Q: What surface does this nanobody cover on its target, an ASCH domain-containing protein from Bifidobacterium?

The target sequence is: MTAKMRDEFAFLIRDGKKHYEIRAESLDGAQAIRYVSAIDGRELGMYRIGKASRRGRDDDDALICLAAISPDDFHDLFPRPEEGGPSILWVAEILEPITVEQLMEEKR

The starting nanobody is: QLQLVESGGGLVQAGGSMRLSCAASGSISNYEMGWHRQAPGKQRELVAAIFYGATYYDDSVKGRFTISRDNTKNTVYLQMNSLKVEDTAVYYCARPVPGSPGGYYWGQGTQVTVSS

The two are predicted to dock like this:
């Protein structure tokens, strides 16, 4: 799965400070995620992910804790449902970095 | 090299309470700290986490467990109330490894046994 991400959040992953992917789009069945810059589409990293699960968007503290970003940034990305945002978010643990080459070898 | 030492585990009757502590040899203030548990024959699972003022709880413990931290003592706590036999596990404290995506430092664990 390829996903857009703000550069600073991808740096949190690279630096070992952010360990969970949270997204409105379904992560069901995804085993890896490739991040590209929301600004210029540049590669930011590719990671194996754990089994995805769903959480209610109204579970703010839990989602912010797992997202490891500021509450303001979290709200900007995921407005409340009464403001037109999603009612459900997908959550998966971010695991080890992986390359396209490694992923292709595993799928052979 | 960060060291994490869990303490406070033991034997307790169902319905009882217990408080776990995790002492870190270095700073925890800028990290998401977590308690994980591993029951016999099961995979290790995240039980609770804390990141600054935000907290996460697994659905199986929500309303019964409370995570907290004292950054001046580099210590994380897990208050466990209304304990169930299903809470029996080895409990591990975890802190992220800087520069290692997906990497954690782990403690050696503390056994919690809940008897009926």
């Amino acid at each position: 799965m390829t996903a857009k991400m703000r550069d600073e959040f991808a740096f949190l992953i690279r630096d070992g400070k952010k360990h969970y992917e949270i997204r409105a789009e379904s992560l069901d069945g995804a085993q890896a995620i490739r991040y590209v810059s929301a600004i210029d589409g540049r590669e930011l990293g590719m990671y194996r992910i754990g089994k995805a699960s769903r959480r209610g968007r109204d579970d703010d503290d839990a989602l912010i804790c797992l997202a490891a970003i500021s509450p303001d940034d979290f709200h900007d990305l995921f407005p409340r449902p009464e403001e037109g945002g999603p009612s459900i978010l997908w959550v998966a643990e971010i695991l080890e970095p992986i390359t396209v080459e490694q992923l292709m070898e595993e799928k052979r | 090299q960060l060291q994490l030492v869990e303490s406070g585990g033991g034997l307790v009757q169902a319905g009882g309470s217990m408080r776990l502590s995790c002492a870190a040899s270095g700073s925890i203030s800028n990290y998401e700290m977590g308690w994980h548990r591993q029951a016999p024959g099961k995979q290790r699972e995240l039980v609770a986490a804390i990141f600054y003022g935000a907290t996460y709880y697994d659905d199986s413990v929500k309303g019964r467990f409370t995570i907290s931290r004292d950054n001046t003592k580099n210590t994380v706590y897990l208050q466990m109330n209304s304990l169930k036999v299903e809470d029996t596990a080895v409990y591990y404290c975890a802190r992220p490894v800087p520069g290692s995506p997906g990497g954690y430092y782990w403690g050696q664990g503390t056994q919690v046994t809940v008897s009926s």

A: It covers a helix and the neighbouring loops and strands. CDR2 lies against the target helix bearing Ala62, Cys65 and Leu66, while CDR3 spreads around the target's Asp15 and His19. The framework adds salt bridges and rests on the target's Tyr20. Numbering is sequential along each chain, with no antibody scheme. All structures and binding outcomes here are computed, not measured.

Q: What happens with Val97Ala and Gly103Ala, both in CDR3?

A: They give a predicted loss, so the starting sequence remains the working design. Val97 grazes the target's Asp15 and Gly16, and Gly103 grazes its His19. The variant has no reliable modelled placement, and those faint contacts don't explain why.

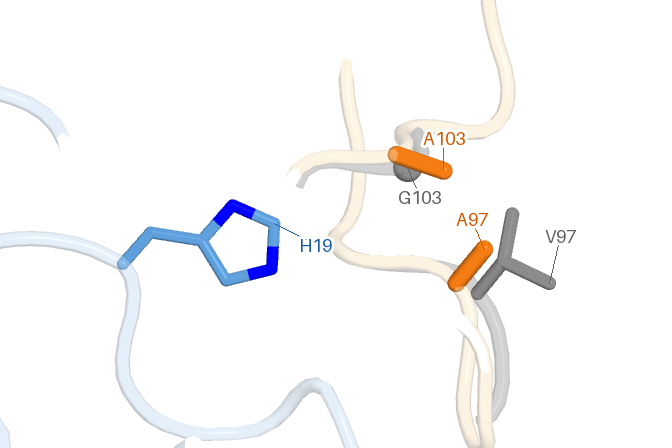
Val97Ala and Gly103Ala near target His19, with old side chains in gray, new ones in orange and target residues in blue. These views use one predicted model apiece and draw its polar contacts as dashes; the text counts only contacts that most of the models share.

Q: What about Thr55Trp in CDR2 with Gly102Tyr in CDR3?

A: The pair is a predicted loss. Thr55 makes a backbone hydrogen bond with the target's Ala62, while Gly102 brushes its His19, Ile94 and Leu95. Two large rings may crowd these sites, but the variant's position is too uncertain to tell.

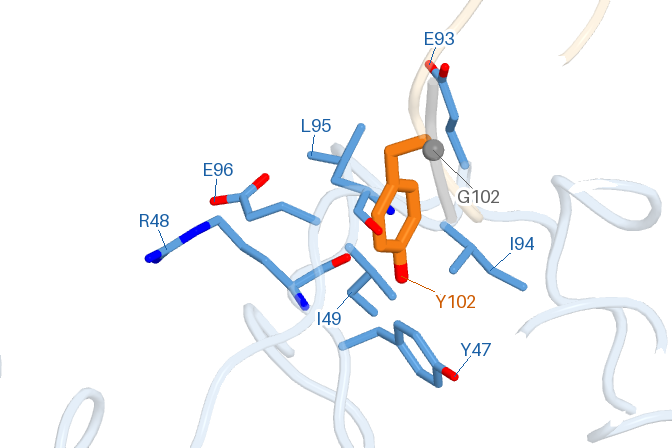
Gly102Tyr, with target residues including Tyr47, Ile94 and Leu95.

Q: And Phe51Arg in CDR2 with Pro98His in CDR3?

A: This is a predicted gain, and both changes enter the working design. Arg51 lies against the target's Cys65 and Ala68 as phenylalanine does, its long stem apparently standing in for the ring. Position 98 trades a light touch on target Asp15 for packing against target Lys17, while the binder's Glu32 loses contact with Cys65. Neither change can take the credit alone.

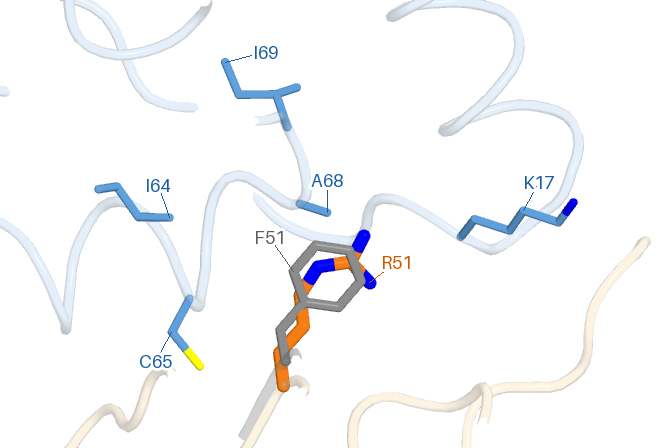
Phe51Arg, with target residues including Cys65 and Ala68.

Q: How does CDR3 take His98Glu and Gly103Asp?

A: With a predicted loss. In the working design, His98 leans on the target's Lys17 and Gly103 skims its His19. Glutamate might seem a natural partner for lysine, yet the variant with two added acids cannot be placed with confidence.

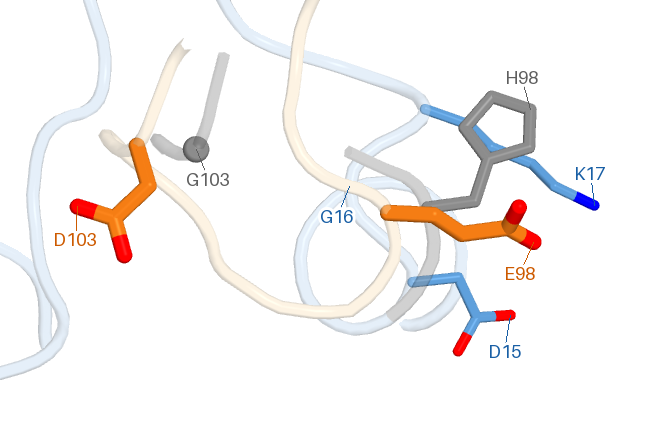
His98Glu and Gly103Asp, with target Asp15, Gly16 and Lys17.

Q: What does Glu32Met do in CDR1?

A: It brings a predicted gain and is carried forward. Glu32 has no steady partner, whereas Met32 nestles against the target's Tyr20, Cys65 and Leu66. That patch is largely hydrophobic, so a flexible nonpolar chain probably suits it better than a charge, which is costly to bury. The binder's Arg51 also gains a hydrogen bond to the Cys65 backbone, though His98 leaves the target's Lys17.

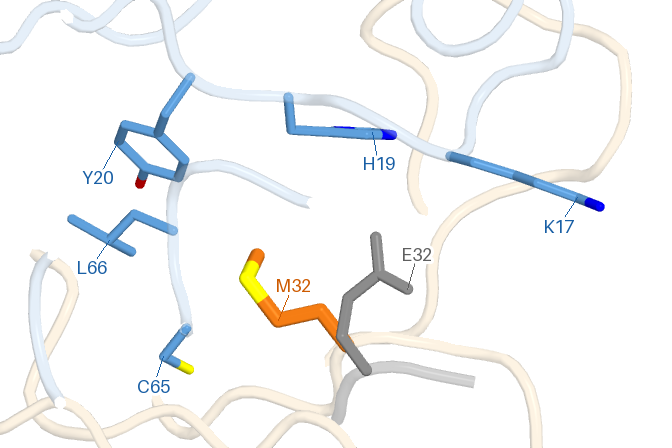
Glu32Met, with target residues including Tyr20, Cys65 and Leu66.

Q: How does Pro101Met in CDR3 fare?

A: The result is a predicted loss. Pro101 sits among the target's Ile13, Arg14, Tyr47 and Pro97, but methionine finds no lasting contact. The binder's Leu46 also comes off target Tyr20, although His98 returns to target Lys17. Proline's compact ring probably both fits this site and holds the loop in shape.

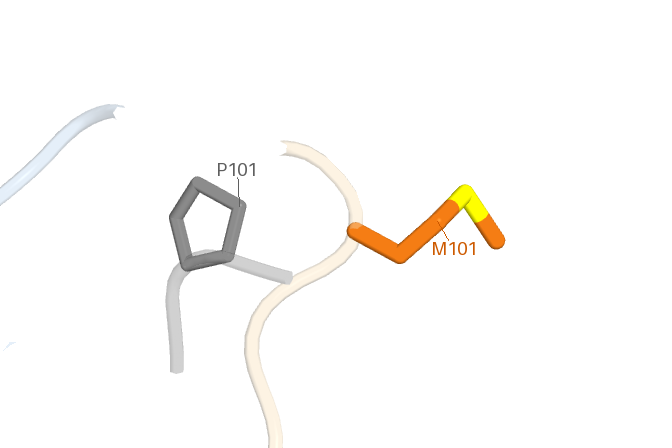
Pro101Met in close-up.

Q: What follows from Arg51Asp in CDR2?

A: A large predicted loss. Arg51 hydrogen-bonds to the backbone of the target's Cys65 and packs against that residue and Ala68, while aspartate hardly reaches either. The likely reason is that aspartate is short and, unlike arginine, cannot donate a hydrogen bond to a backbone carbonyl.

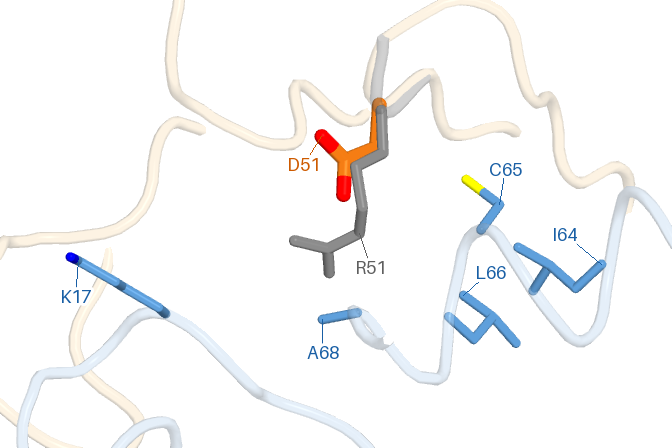
Arg51Asp, with target residues including Lys17, Cys65 and Ala68.

Q: And Ile50Leu with Tyr56Pro, also in CDR2?

A: Here too the predicted loss is large. Ile50 only brushes the target's Cys65, but Tyr56 covers its Arg55, Ala62, Cys65 and Leu66. The variant has no dependable placement. Proline removes the broad ring and constrains the backbone, making it the likelier cause, though the changes aren't separated.

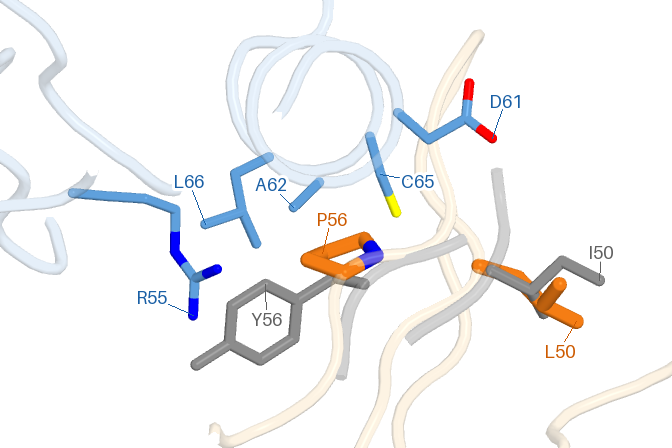
Tyr56Pro and Ile50Leu, with target residues including Arg55, Ala62, Cys65 and Leu66.

Q: What does Gly103Asn do by itself in CDR3?

A: It produces a predicted loss. Glycine lightly touches the target's His19, and asparagine makes no steady contact. Next door, the binder's Tyr104 loses both its hydrogen bond and its packing with His19, although Met32 now meets that histidine. A side chain at 103 may shift the loop.

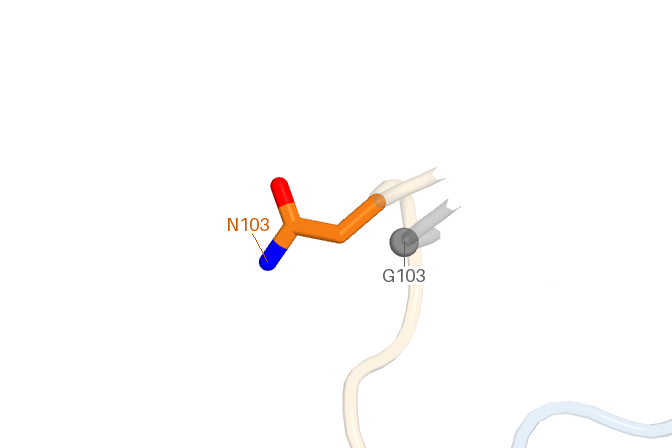
Gly103Asn in close-up.

Q: And Gly103Thr?

A: That is also a predicted loss. Threonine keeps the faint touch on target His19, and the binder's His98 gains a hydrogen bond to the backbone of target Asp15. However, framework Leu46 leaves target Tyr20, and the binder's Asp59 approaches the target's own Asp59, bringing like charges together. Every replacement of Gly103 so far accompanies a loss, suggesting that the loop needs glycine's small size or backbone freedom.

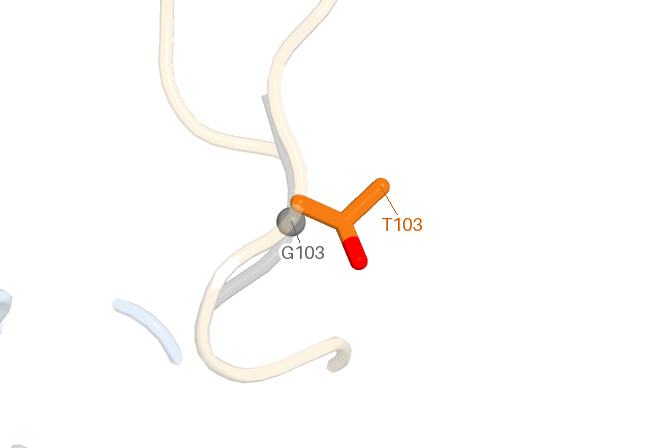
Gly103Thr in close-up.

Q: How about Val97Leu in CDR3?

A: A predicted gain puts it in the working design. Valine grazes the target's Asp15 and Gly16, and leucine grazes only Gly16, so its own contacts don't explain the result. The neighbouring His98 regains its packing against target Lys17, which may reflect a better-seated loop.

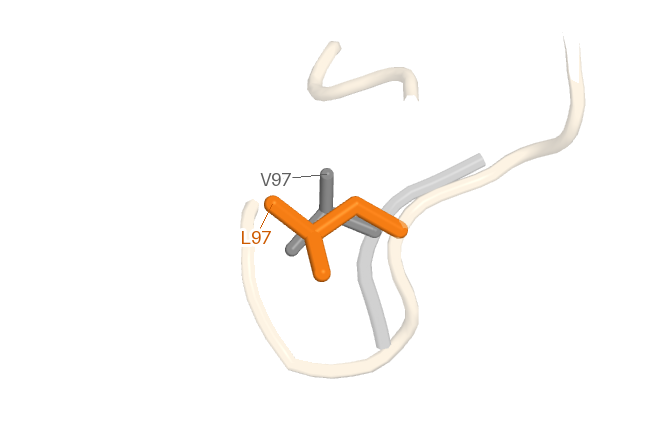
Val97Leu in close-up.

Q: What if Arg51Leu, Ala54Gly and Tyr56Leu in CDR2 come with Leu97Ser in CDR3?

A: Together they cause a large predicted loss. Leu51 keeps the packing but lacks arginine's hydrogen bond to target Cys65. Gly54 only skims the target's Ile64 and Cys65, where alanine sits snugly. Leu56 holds the target's Ala62 and Leu66 but gives up Arg55 and Cys65, and Ser97 stays peripheral.

Elsewhere, the binder's Met32 loses target Leu66, Leu46 loses target Tyr20, and Tyr57 loses its backbone hydrogen bond to target Arg55. New packing by the binder's Tyr31 and Tyr52 apparently doesn't compensate. The hold on the helix seems to loosen, with no single change to blame.

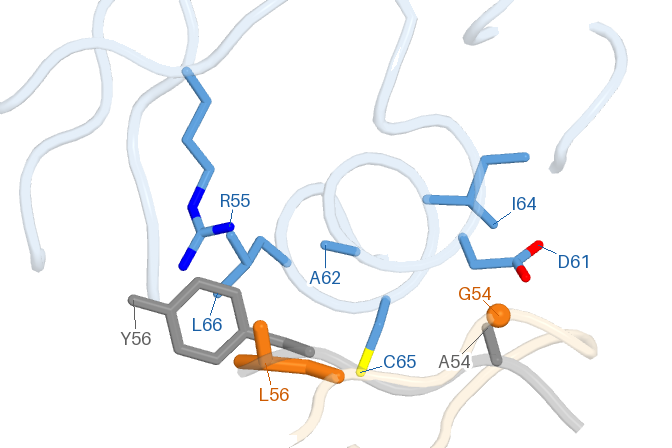
Tyr56Leu and Ala54Gly, with target residues including Arg55, Ala62, Ile64 and Cys65.

Q: What about Arg51Gln and Thr55Ile in CDR2, plus Gly99Lys and Tyr104Ser in CDR3?

A: The variant shows a large predicted loss. All four original residues make hydrogen bonds to the target: Arg51 to Cys65, Thr55 to Ala62, Gly99 to Asp15, and Tyr104 to His19 and Glu93. Disturbing both loops at once may be too much, but without a trustworthy placement the new contacts are unknown.

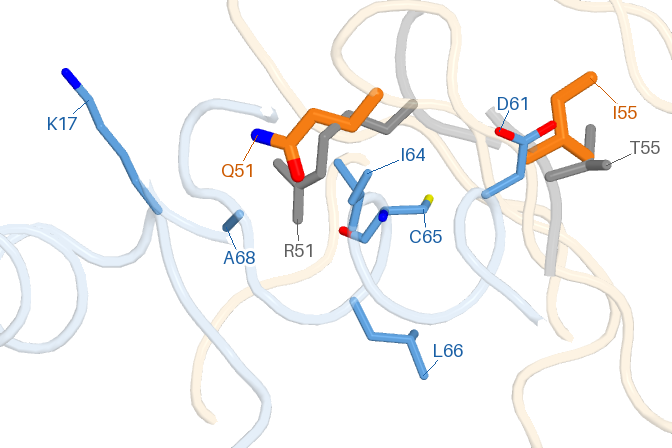
Arg51Gln and Thr55Ile, with target residues including Asp61, Cys65 and Ala68.

Q: And Ala54Leu and Tyr57Leu in CDR2, plus His98Pro and Tyr104Trp in CDR3?

A: These yield a predicted gain, and all four are kept. Leu54 retains alanine's contacts with the target's Ile64 and Cys65 and extends to Asp61. Leu57 preserves the hydrogen bond to target Arg55, which comes from the binder's backbone. Pro98 gives up target Lys17 for a light touch on Asp15. Trp104 still lies against target His19 and bonds to Glu93, but lacks tyrosine's hydrogen bond to His19. Fuller coverage of the helix is a plausible reason, though no change is isolated.

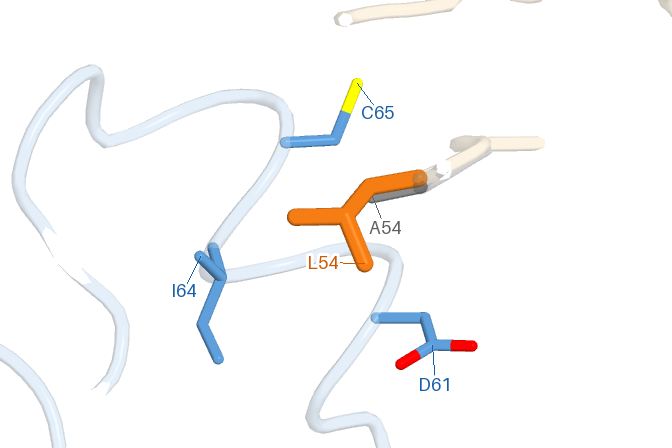
Ala54Leu, with target Asp61, Ile64 and Cys65.

Q: How do Arg51Asn in CDR2 and Leu97Tyr in CDR3 compare with that?

A: They amount to a predicted loss. Asn51 keeps the hydrogen bond and packing with target Cys65 but no longer reaches Ala68. Tyr97, like leucine, just grazes target Gly16. The binder's Met32 also loses Cys65, and Thr55 loses its backbone bond with target Ala62. Reach may matter at 51 as well as hydrogen bonding, though Tyr97 could contribute.

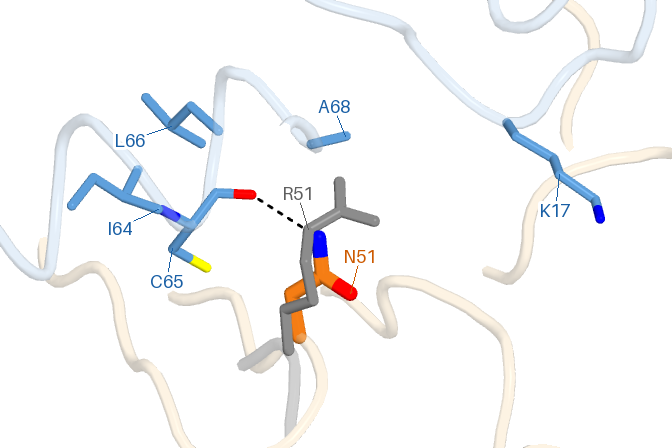
Arg51Asn, with target residues including Cys65 and Ala68.

Q: What does Leu54Phe do in CDR2?

A: Predicted binding is about unchanged, so leucine stays. Phenylalanine covers the same target residues, Asp61, Ile64 and Cys65, and adds Pro71. The site seems to have room for a ring, but the extra contact brings no clear benefit.

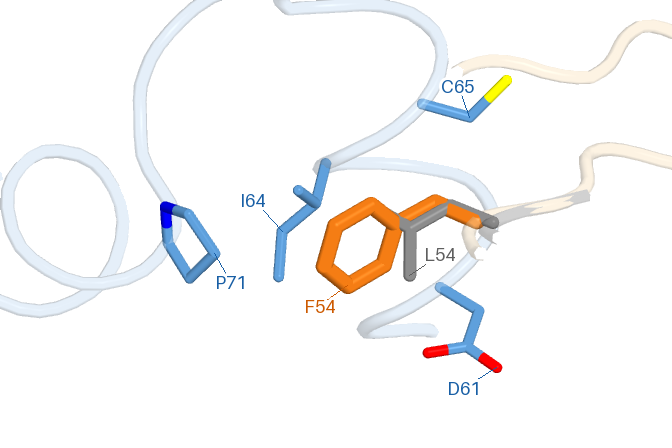
Leu54Phe, with target Asp61, Ile64, Cys65 and Pro71.

Q: And Leu54Gly in CDR2 with Trp104Tyr in CDR3?

A: A large predicted loss follows. Where leucine presses against the target's Asp61, Ile64 and Cys65, glycine merely brushes Asp61 and Cys65. Tyr104 keeps tryptophan's contacts and restores the hydrogen bond to target His19. Since tyrosine serves in earlier working designs, the missing side chain at 54 is the likelier cause, though it isn't tested alone.

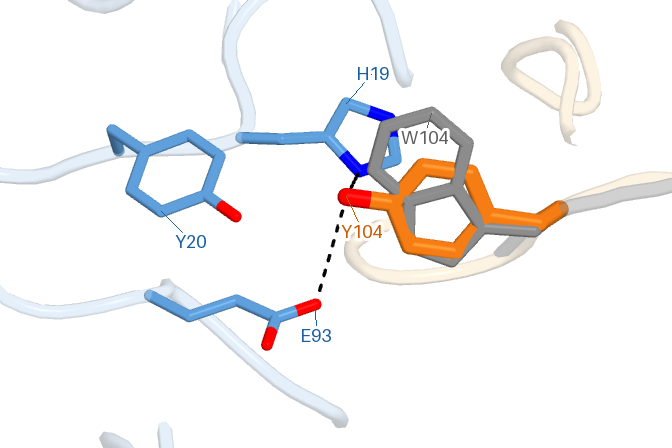
Trp104Tyr, with target His19, Tyr20 and Glu93.

Q: Which design comes out best overall?

A: The one carrying Glu32Met, Phe51Arg, Ala54Leu, Tyr57Leu, Val97Leu and Tyr104Trp, with position 98 back at proline. It shows a large predicted gain over the start, and its interface is modelled with confidence.

Its sequence is: QLQLVESGGGLVQAGGSMRLSCAASGSISNYMMGWHRQAPGKQRELVAAIRYGLTYLDDSVKGRFTISRDNTKNTVYLQMNSLKVEDTAVYYCARPLPGSPGGWYWGQGTQVTVSS

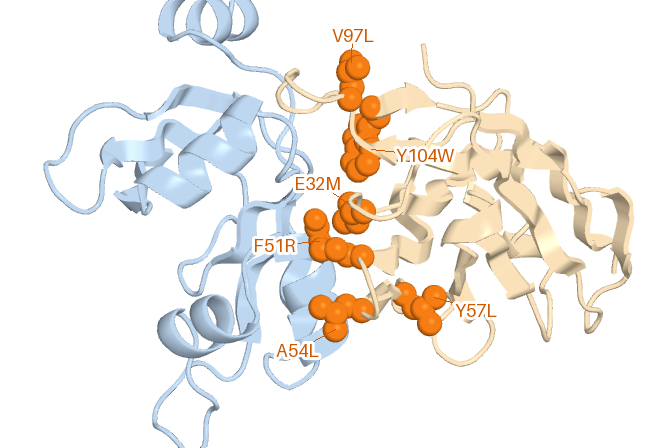
The whole final complex, with the target in pale blue, the binder in pale orange and side chains that differ from the start as orange spheres.

Q: So what does this target want from a binder?

A: The predictions favor close, mostly nonpolar coverage of the helix around the target's Cys65. On the binder, that means methionine at 32, leucine or phenylalanine at 54, and tyrosine at 56. At 51 they favor arginine, which both packs and donates a hydrogen bond.

In CDR3 they favor leucine at 97, a compact proline at 101, glycine at 103, and an aromatic ring at 104 against the target's His19. Binder positions 55, 57 and 99 supply backbone hydrogen bonds. In the framework, Leu46 covers target Tyr20, while Asp59 and Lys62 form salt bridges with the target's Arg55 and Asp59, respectively.

The predictions argue against acids at binder positions 32 and 51, methionine at 101 and added side chains at 103. Less directly, from combined changes, they also argue against glycine at 54 and removing the ring at 56.